# Designing a nanobody against a Pseudomonas SMI1/KNR4 family protein

The target, an SMI1/KNR4 family protein from Pseudomonas: MTPEQFLAKVAFVKQRQPAWFMAQDPDCATLQAVHEAEQSLGVKLPAPYVLFATRLNAGYFAFINLFSVAPDSDWNIVARNAEFDLPDDIVAFSDDGTGGYHAFRIDNGCCLEQVVYHDTDTGETLDTGQGFFDFVIEHAFQPEYFGLQLP

The starting nanobody, numbered sequentially along its chain: QVQLVESGGGLVQAGGSLRLACIASGRTSSIIAVAWFRQAPGKEREFVAAINWARDITYYGESVKGRFTISRDNAKNTVYLQMNRLKPEDTAVYFCAALARSTDGPDPGRRFWFWGQGTQVTVSS

The predicted pose of the binder on its target:
Amino acid sequence: MTPEQFLAKVAFVKQRQPAWFMAQDPDCATLQAVHEAEQSLGVKLPAPYVLFATRLNAGYFAFINLFSVAPDSDWNIVARNAEFDLPDDIVAFSDDGTGGYHAFRIDNGCCLEQVVYHDTDTGETLDTGQGFFDFVIEHAFQPEYFGLQLP
Amino acid sequence: QVQLVESGGGLVQAGGSLRLACIASGRTSSIIAVAWFRQAPGKEREFVAAINWARDITYYGESVKGRFTISRDNAKNTVYLQMNRLKPEDTAVYFCAALARSTDGPDPGRRFWFWGQGTQVTVSS
Repeated sequence: MTPEQFLAKVAFVKQRQPAWFMAQDPDCATLQAVHEAEQSLGVKLPAPYVLFATRLNAGYFAFINLFSVAPDSDWNIVARNAEFDLPDDIVAFSDDGTGGYHAFRIDNGCCLEQVVYHDTDTGETLDTGQGFFDFVIEHAFQPEYFGLQLP
Repeated sequence: QVQLVESGGGLVQAGGSLRLACIASGRTSSIIAVAWFRQAPGKEREFVAAINWARDITYYGESVKGRFTISRDNAKNTVYLQMNRLKPEDTAVYFCAALARSTDGPDPGRRFWFWGQGTQVTVSS
């Protein structure tokens, strides 16, 4: 999925279900905030996540919580990753409230785009088989389940 | 992994109120969110309201906003739908559904909807 396709799909859902976007930060983050978060995390964040962070408001996208790089966000990615004893080879970007985290795996100081799931109950980290954009569209909005015919 | 039982439906006159309950059992620690849907005869299923299980993040369909309130009691594994100022157009079977993650099988963190059997709400004019 291209960046333009991703943004168009989010805009379409927001037009149809504006209530699903009411628990979000008031503004998107800056590129400076991305760089500061990368320095604090010691990794480079994936390009699809950076696009999300700088073009959209973080927080709740219907049924998932997406972390922000903004330092004043309640869902700040640096603070959230510091709160939990997660494996050193992942950076969590979503907390499902059940002890599970969706994350990027770290390879040589760079986050991979592939989404993994870490279960704190089992200690396992498993590949979901999805990239970030596809993960957000399918897991936040579940378009087939809600009958959303996305552009 | 999750079972849901709705209760509280019935017959009420227009302008009245009802409170539906959705009682969850089974692996309730896996629940992410609970939603209410409704379906009137000959119509497609309509989203009514949803609440995040771990947080108080609520969503309402446009047709019920300001009249319905969703809430939860985690100690009882129960989600409530308070329906005020009911209209004949609110007549439907109301379904509770839980979005839960599965820890079983090859798809880690995959999310599934589990459905109750529904409860009839009838609003007479």

All structures and binding effects here are computed predictions, not experimental findings.

## CDR1 and CDR3

Q: Would you expect S29D in the binder to destabilise the complex?

A: Yes, severely, the prediction says. Ser29 in CDR1 only grazes the target's Thr98, yet with aspartate no reliable binding pose emerges. So slight a contact does not explain the loss, and the change is dropped.

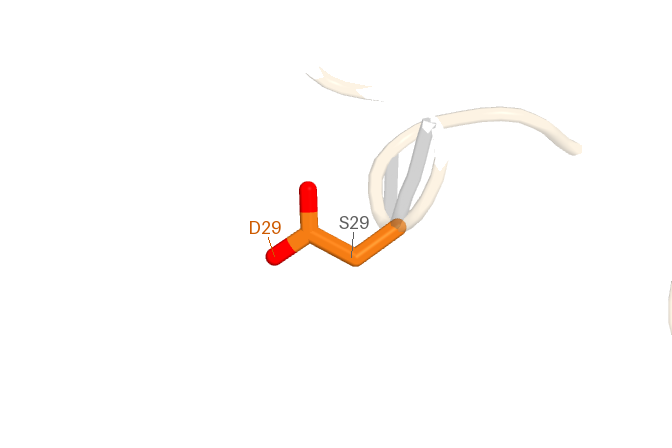
S29D is overlaid on the earlier pose, with the old side chain gray and the new one orange; target residues, blue in these close-ups, are too distant to appear. Each close-up shows one of several predicted models, with close polar atoms joined by dashes; some don't hold up in repeat predictions, and the text doesn't count them.

Q: Will the target be bound less tightly after L99Q?

A: No, about equally tightly in the model. Like leucine, glutamine at this CDR3 position rests against the target's Phe63, and it adds a hydrogen bond to Gln142. Other contacts form while some CDR2 packing disappears, so gains and losses may cancel. Leu99 stays.

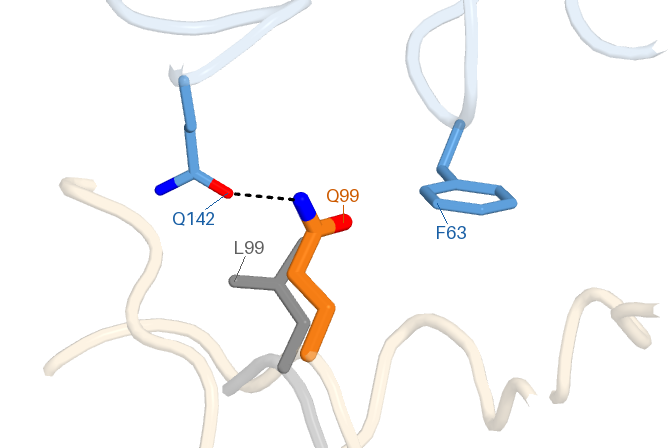
L99Q is shown with the target's Phe63 and Gln142.

Q: Would the binder bind better or worse after P108R?

A: Neither; predicted binding is similar. Pro108 in CDR3 lies against the target's Tyr117 and Leu126. Arginine keeps Leu126 and trades Tyr117 for a salt bridge to Glu124. Exposed ion pairs often earn little because water competes for both charges, which may apply here. Proline remains.

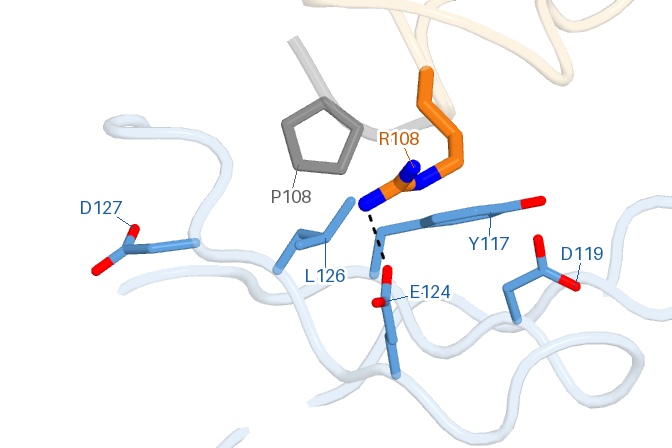
P108R appears near the target's Tyr117, Glu124 and Leu126.

Q: Which direction does affinity move with P108V?

A: Nowhere much, by the calculation. Valine also holds the target's Leu126 and gives up Tyr117, this time without a salt bridge. This position's contact with Tyr117 therefore seems dispensable, but valine offers no advantage and is not adopted.

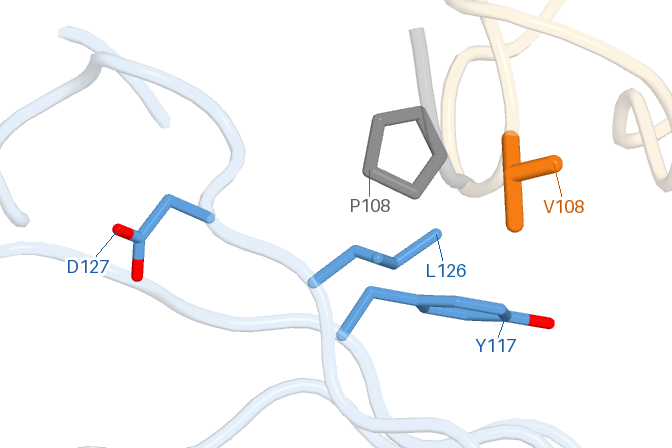
P108V is shown beside the target's Tyr117, Leu126 and Asp127.

Q: Does R101W weaken or strengthen binding?

A: It weakens predicted binding drastically. Arg101 in CDR3 hydrogen-bonds to the target's Thr98 and Tyr117 and forms salt bridges with Asp119 and Asp121. With tryptophan, no trustworthy pose is found. A bulky, neutral ring probably cannot replace a flexible positive group in this acidic patch, so arginine stays.

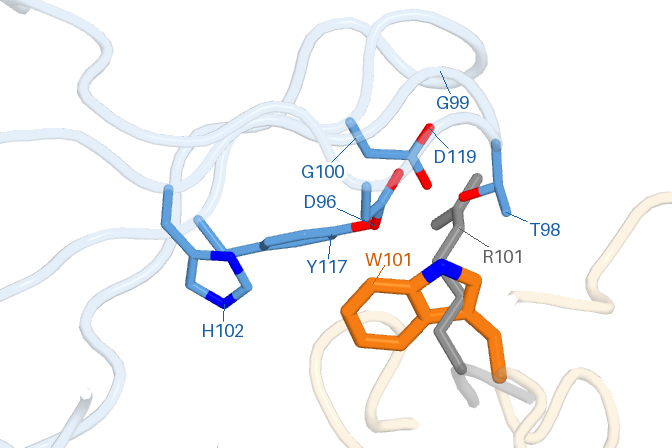
R101W is overlaid on the earlier pose among target residues including Asp96, Thr98, Tyr117 and Asp119.

## CDR2 and the loops on either side

Q: Would you expect A54H to destabilise the complex?

A: No, stability likely stays about the same. Ala54 in CDR2 just brushes the target's Gly97, whereas histidine settles against it. A few contacts shift elsewhere, but the extra bulk apparently buys nothing. The starting sequence remains the best design so far.

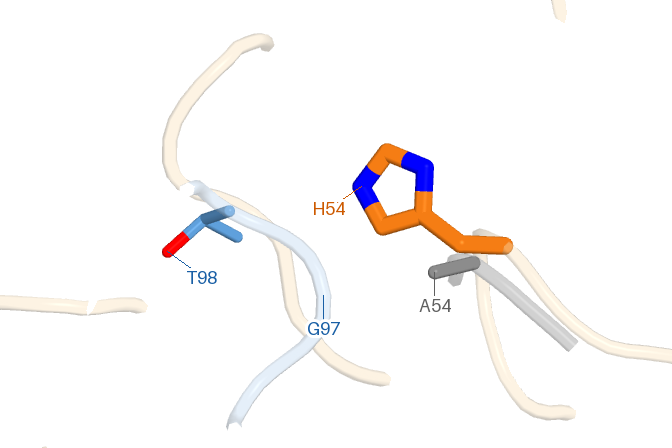
A54H is shown next to the target's Gly97 and Thr98.

Q: Will the target be bound less tightly after S29D/N52M/G105R?

A: No, more tightly, according to the prediction. Asn52 in CDR2 hardly reaches the target's Tyr60, while methionine packs against both Tyr60 and Phe63. Position 29 still only skims Thr98, and position 105 in CDR3 has no lasting contact before or after. A flexible, nonpolar side chain against aromatic rings is a plausible explanation, but the changes arrive together, so none can claim the credit. All three carry forward.

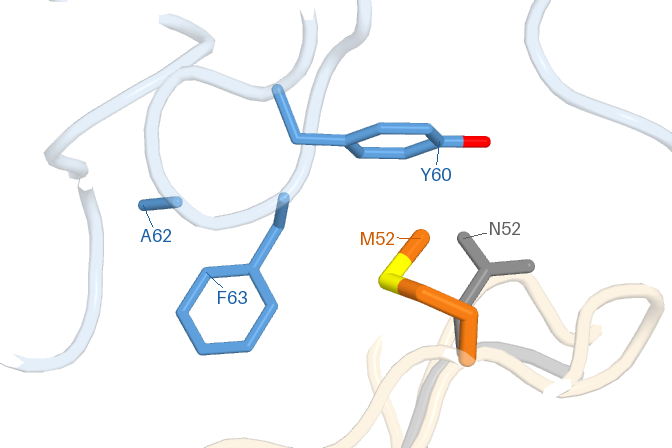
N52M is shown against the target's Tyr60, Ala62 and Phe63.

Q: Would the binder now bind better or worse after the reversal D29S?

A: Neither, it should be similar. Both side chains are at the fringe of the target's Thr98. The preceding gain thus appears to come from Met52, Arg105 or both. Aspartate, so damaging in the starting design's prediction, is tolerated in this background and stays.

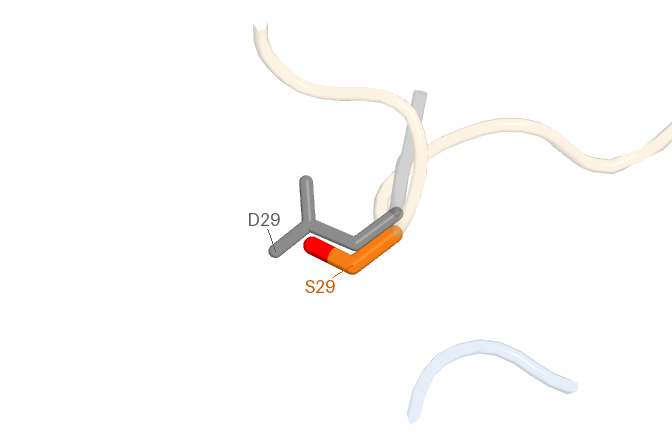
D29S is shown with no target residue near enough to draw.

Q: Which direction does affinity move with A33L/I57R/Y59E?

A: Steeply downward in the prediction, which yields no dependable pose. Before these changes, the binder's Ala33 in CDR1 touches the target's Phe63, and Ile57 in CDR2 touches Ala23 and Tyr60. Nearby, the binder's Tyr59 covers Ala19, Trp20, Ala62 and Phe63. Charges on this largely nonpolar surface may be costly, and leucine may crowd Phe63, but the effects cannot be separated. None is kept.

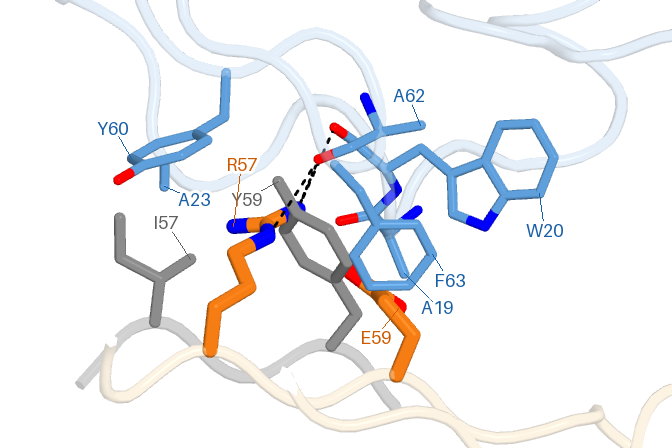
Y59E and I57R are shown with the target's Ala19, Trp20, Ala23, Tyr60, Ala62 and Phe63.

Q: Does S30R weaken or strengthen binding?

A: It strengthens modelled binding. Like serine, arginine at this CDR1 position makes only glancing contact with the target's Thr98, though the binder's Arg101 now packs against Tyr117. Positive charge may suit the acidic neighbourhood, but the direct contacts do not account for the gain. Arg30 joins the best design so far.

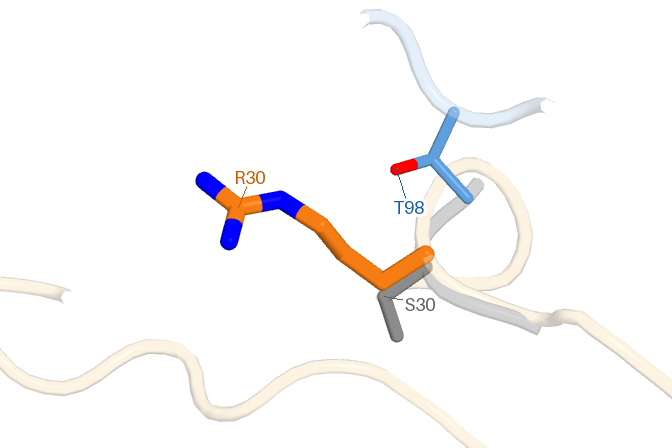
S30R is shown near the target's Thr98.

## The face around the target's Tyr60 and Phe63

Q: Would you expect Y59F to destabilise the complex?

A: No, the complex is likely stabilised. Tyrosine lies against the target's Ala19, Trp20 and Ala62 and hydrogen-bonds to the Ala62 backbone. Phenylalanine, lacking the hydroxyl, instead meets Ala23, Tyr60 and Phe63, while the binder's framework Phe47 picks up Ala19. Nestling among aromatic rings seems to be worth more than the hydrogen bond. Phe59 carries forward.

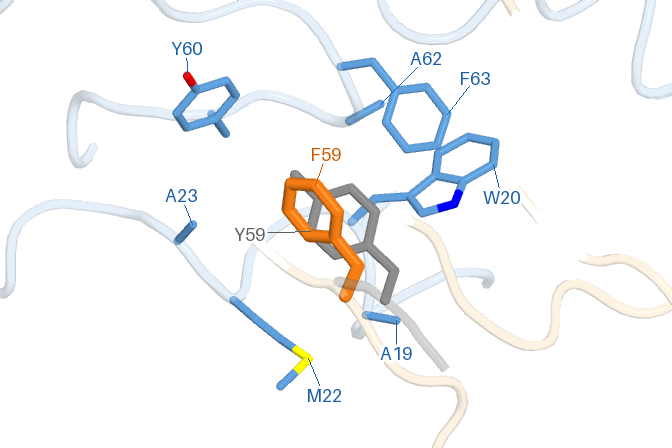
Y59F is shown among target residues including Ala19, Trp20, Ala23, Tyr60, Ala62 and Phe63.

Q: Will the target be bound less tightly after I57Q?

A: Yes, far less tightly, the model suggests. Glutamine preserves isoleucine's packing on the target's Tyr60 and adds a hydrogen bond to it, and new polar contacts appear elsewhere. However, the binder's Ala33, Met52 and Phe59 all lose Phe63. The polar gains probably cannot repay that lost packing, and the change is discarded.

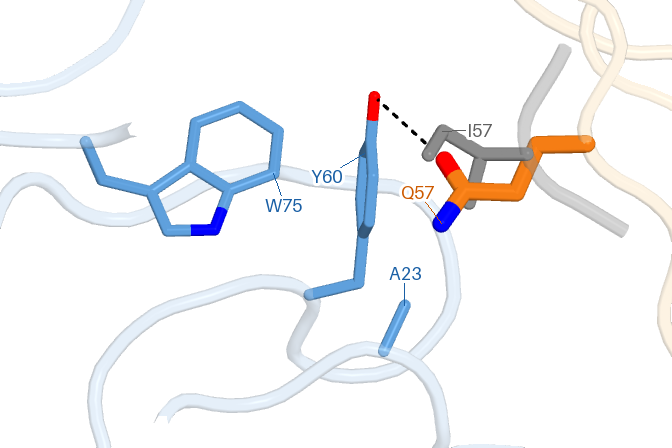
I57Q is shown with the target's Ala23, Tyr60 and Trp75.

Q: Would the binder bind better or worse after I57Y?

A: Worse, apparently, though the predicted loss is smaller than with glutamine. Tyrosine keeps the target's Tyr60 and also reaches Ala23, so the contacts alone do not explain it. Both replacements are longer and more polar than isoleucine, suggesting a preference for a compact, nonpolar side chain. Ile57 stays.

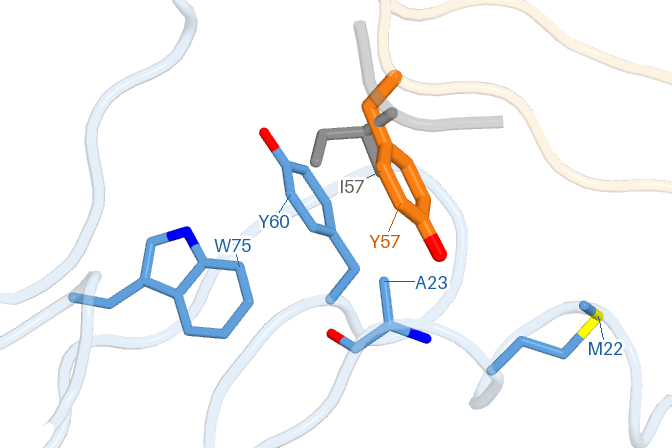
I57Y is shown beside the target's Met22, Ala23, Tyr60 and Trp75.

Q: Which direction does affinity move with R30S/R55G/F59Y?

A: Sharply downward, as computed. In the best design so far, Arg30 now pairs with the target's Asp121, and Arg55 in CDR2 pairs with Asp95. Serine and glycine forfeit these salt bridges, while the binder's Tyr59 returns to the Ala62 backbone and leaves Ala23 and Tyr60. Two of the changes undo earlier gains, so the cost of losing Arg55 alone is unknown. The set is rejected.

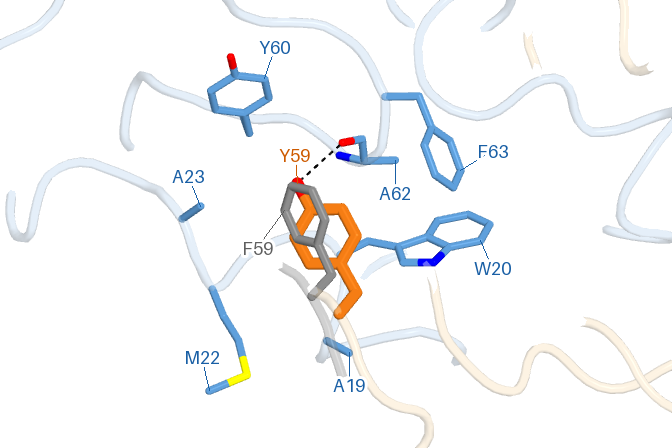
F59Y is shown with target residues including Ala19, Trp20, Tyr60, Ala62 and Phe63.

Q: Does D29S/M52R/F59Y weaken or strengthen binding?

A: It weakens predicted binding greatly. The binder's Ser29 remains peripheral, and Tyr59 again bonds to the target's Ala62 backbone. Arginine at 52 keeps methionine's contacts with Tyr60 and Phe63 and hydrogen-bonds to Asn65, but the binder's Arg55 loses its salt bridge to Asp95. Placing a charge against this aromatic surface may compound the loss of Phe59, although neither effect is isolated here. These changes are set aside.

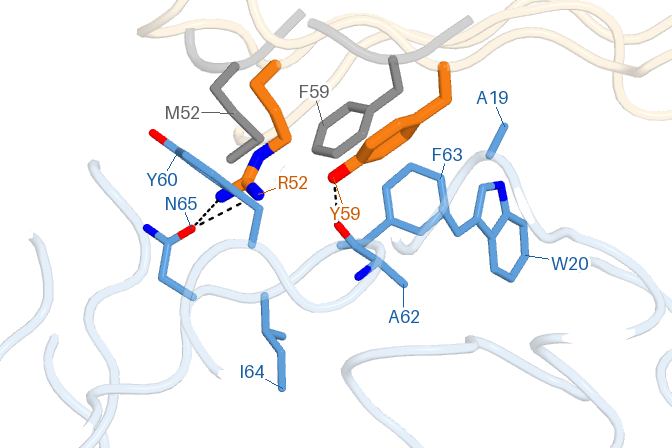
F59Y and M52R are shown with target residues including Trp20, Tyr60, Ala62, Phe63 and Asn65.

## CDR3 beside the target's Leu126

Q: Would you expect P108M to destabilise the complex?

A: No, predicted stability is about unchanged. Proline now touches the target's Leu126 and Thr128, and methionine retains only Leu126, with small rearrangements elsewhere. Every side chain tried here reaches that leucine, which may explain the tolerance. Proline is retained.

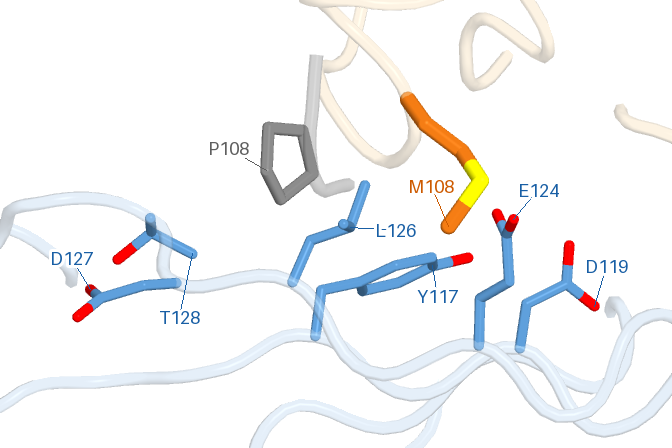
P108M is shown near target residues including Tyr117, Leu126 and Thr128.

## What this target wants

The best design overall carries S29D/S30R/N52M/Y59F/G105R. It is predicted to bind far better than the start, with a confidently modelled interface.

Its sequence: QVQLVESGGGLVQAGGSLRLACIASGRTDRIIAVAWFRQAPGKEREFVAAIMWARDITFYGESVKGRFTISRDNAKNTVYLQMNRLKPEDTAVYFCAALARSTDRPDPGRRFWFWGQGTQVTVSS

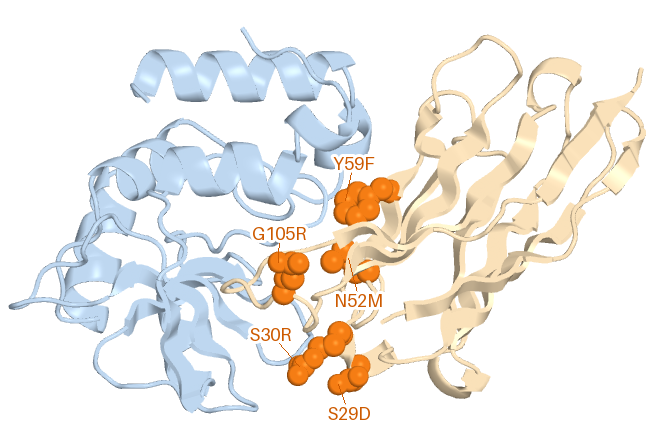
The final complex has the target in pale blue and the binder in pale orange, with side chains that differ from the start as orange spheres.

The predictions favor nonpolar packing around the target's Tyr60 and Phe63. On the binder, that means phenylalanine at 59, compact isoleucine at 57 and probably methionine at 52, with Ala33, Ala50 and Leu99 also against Phe63. The binder's Phe37, Phe47, Trp113 and Trp115 extend the aromatic contact to the target's Trp20, Tyr145 and Phe146, though these positions are never varied.

At the acidic patch, the predictions favor arginine: the binder's Arg101 faces Asp119, Arg30 faces Asp121 and, on less direct evidence, Arg55 suits Asp95. Binder positions 54, 99 and 108 tolerate the replacements tried, position 29 depends on its background, and the role of Arg105 is unresolved.

The predictions disfavor tryptophan at binder position 101, glutamine or tyrosine at 57, and combinations that put charges at 52, 57 or 59. Above all, they favor keeping the target's Phe63 covered over adding a hydrogen bond or salt bridge.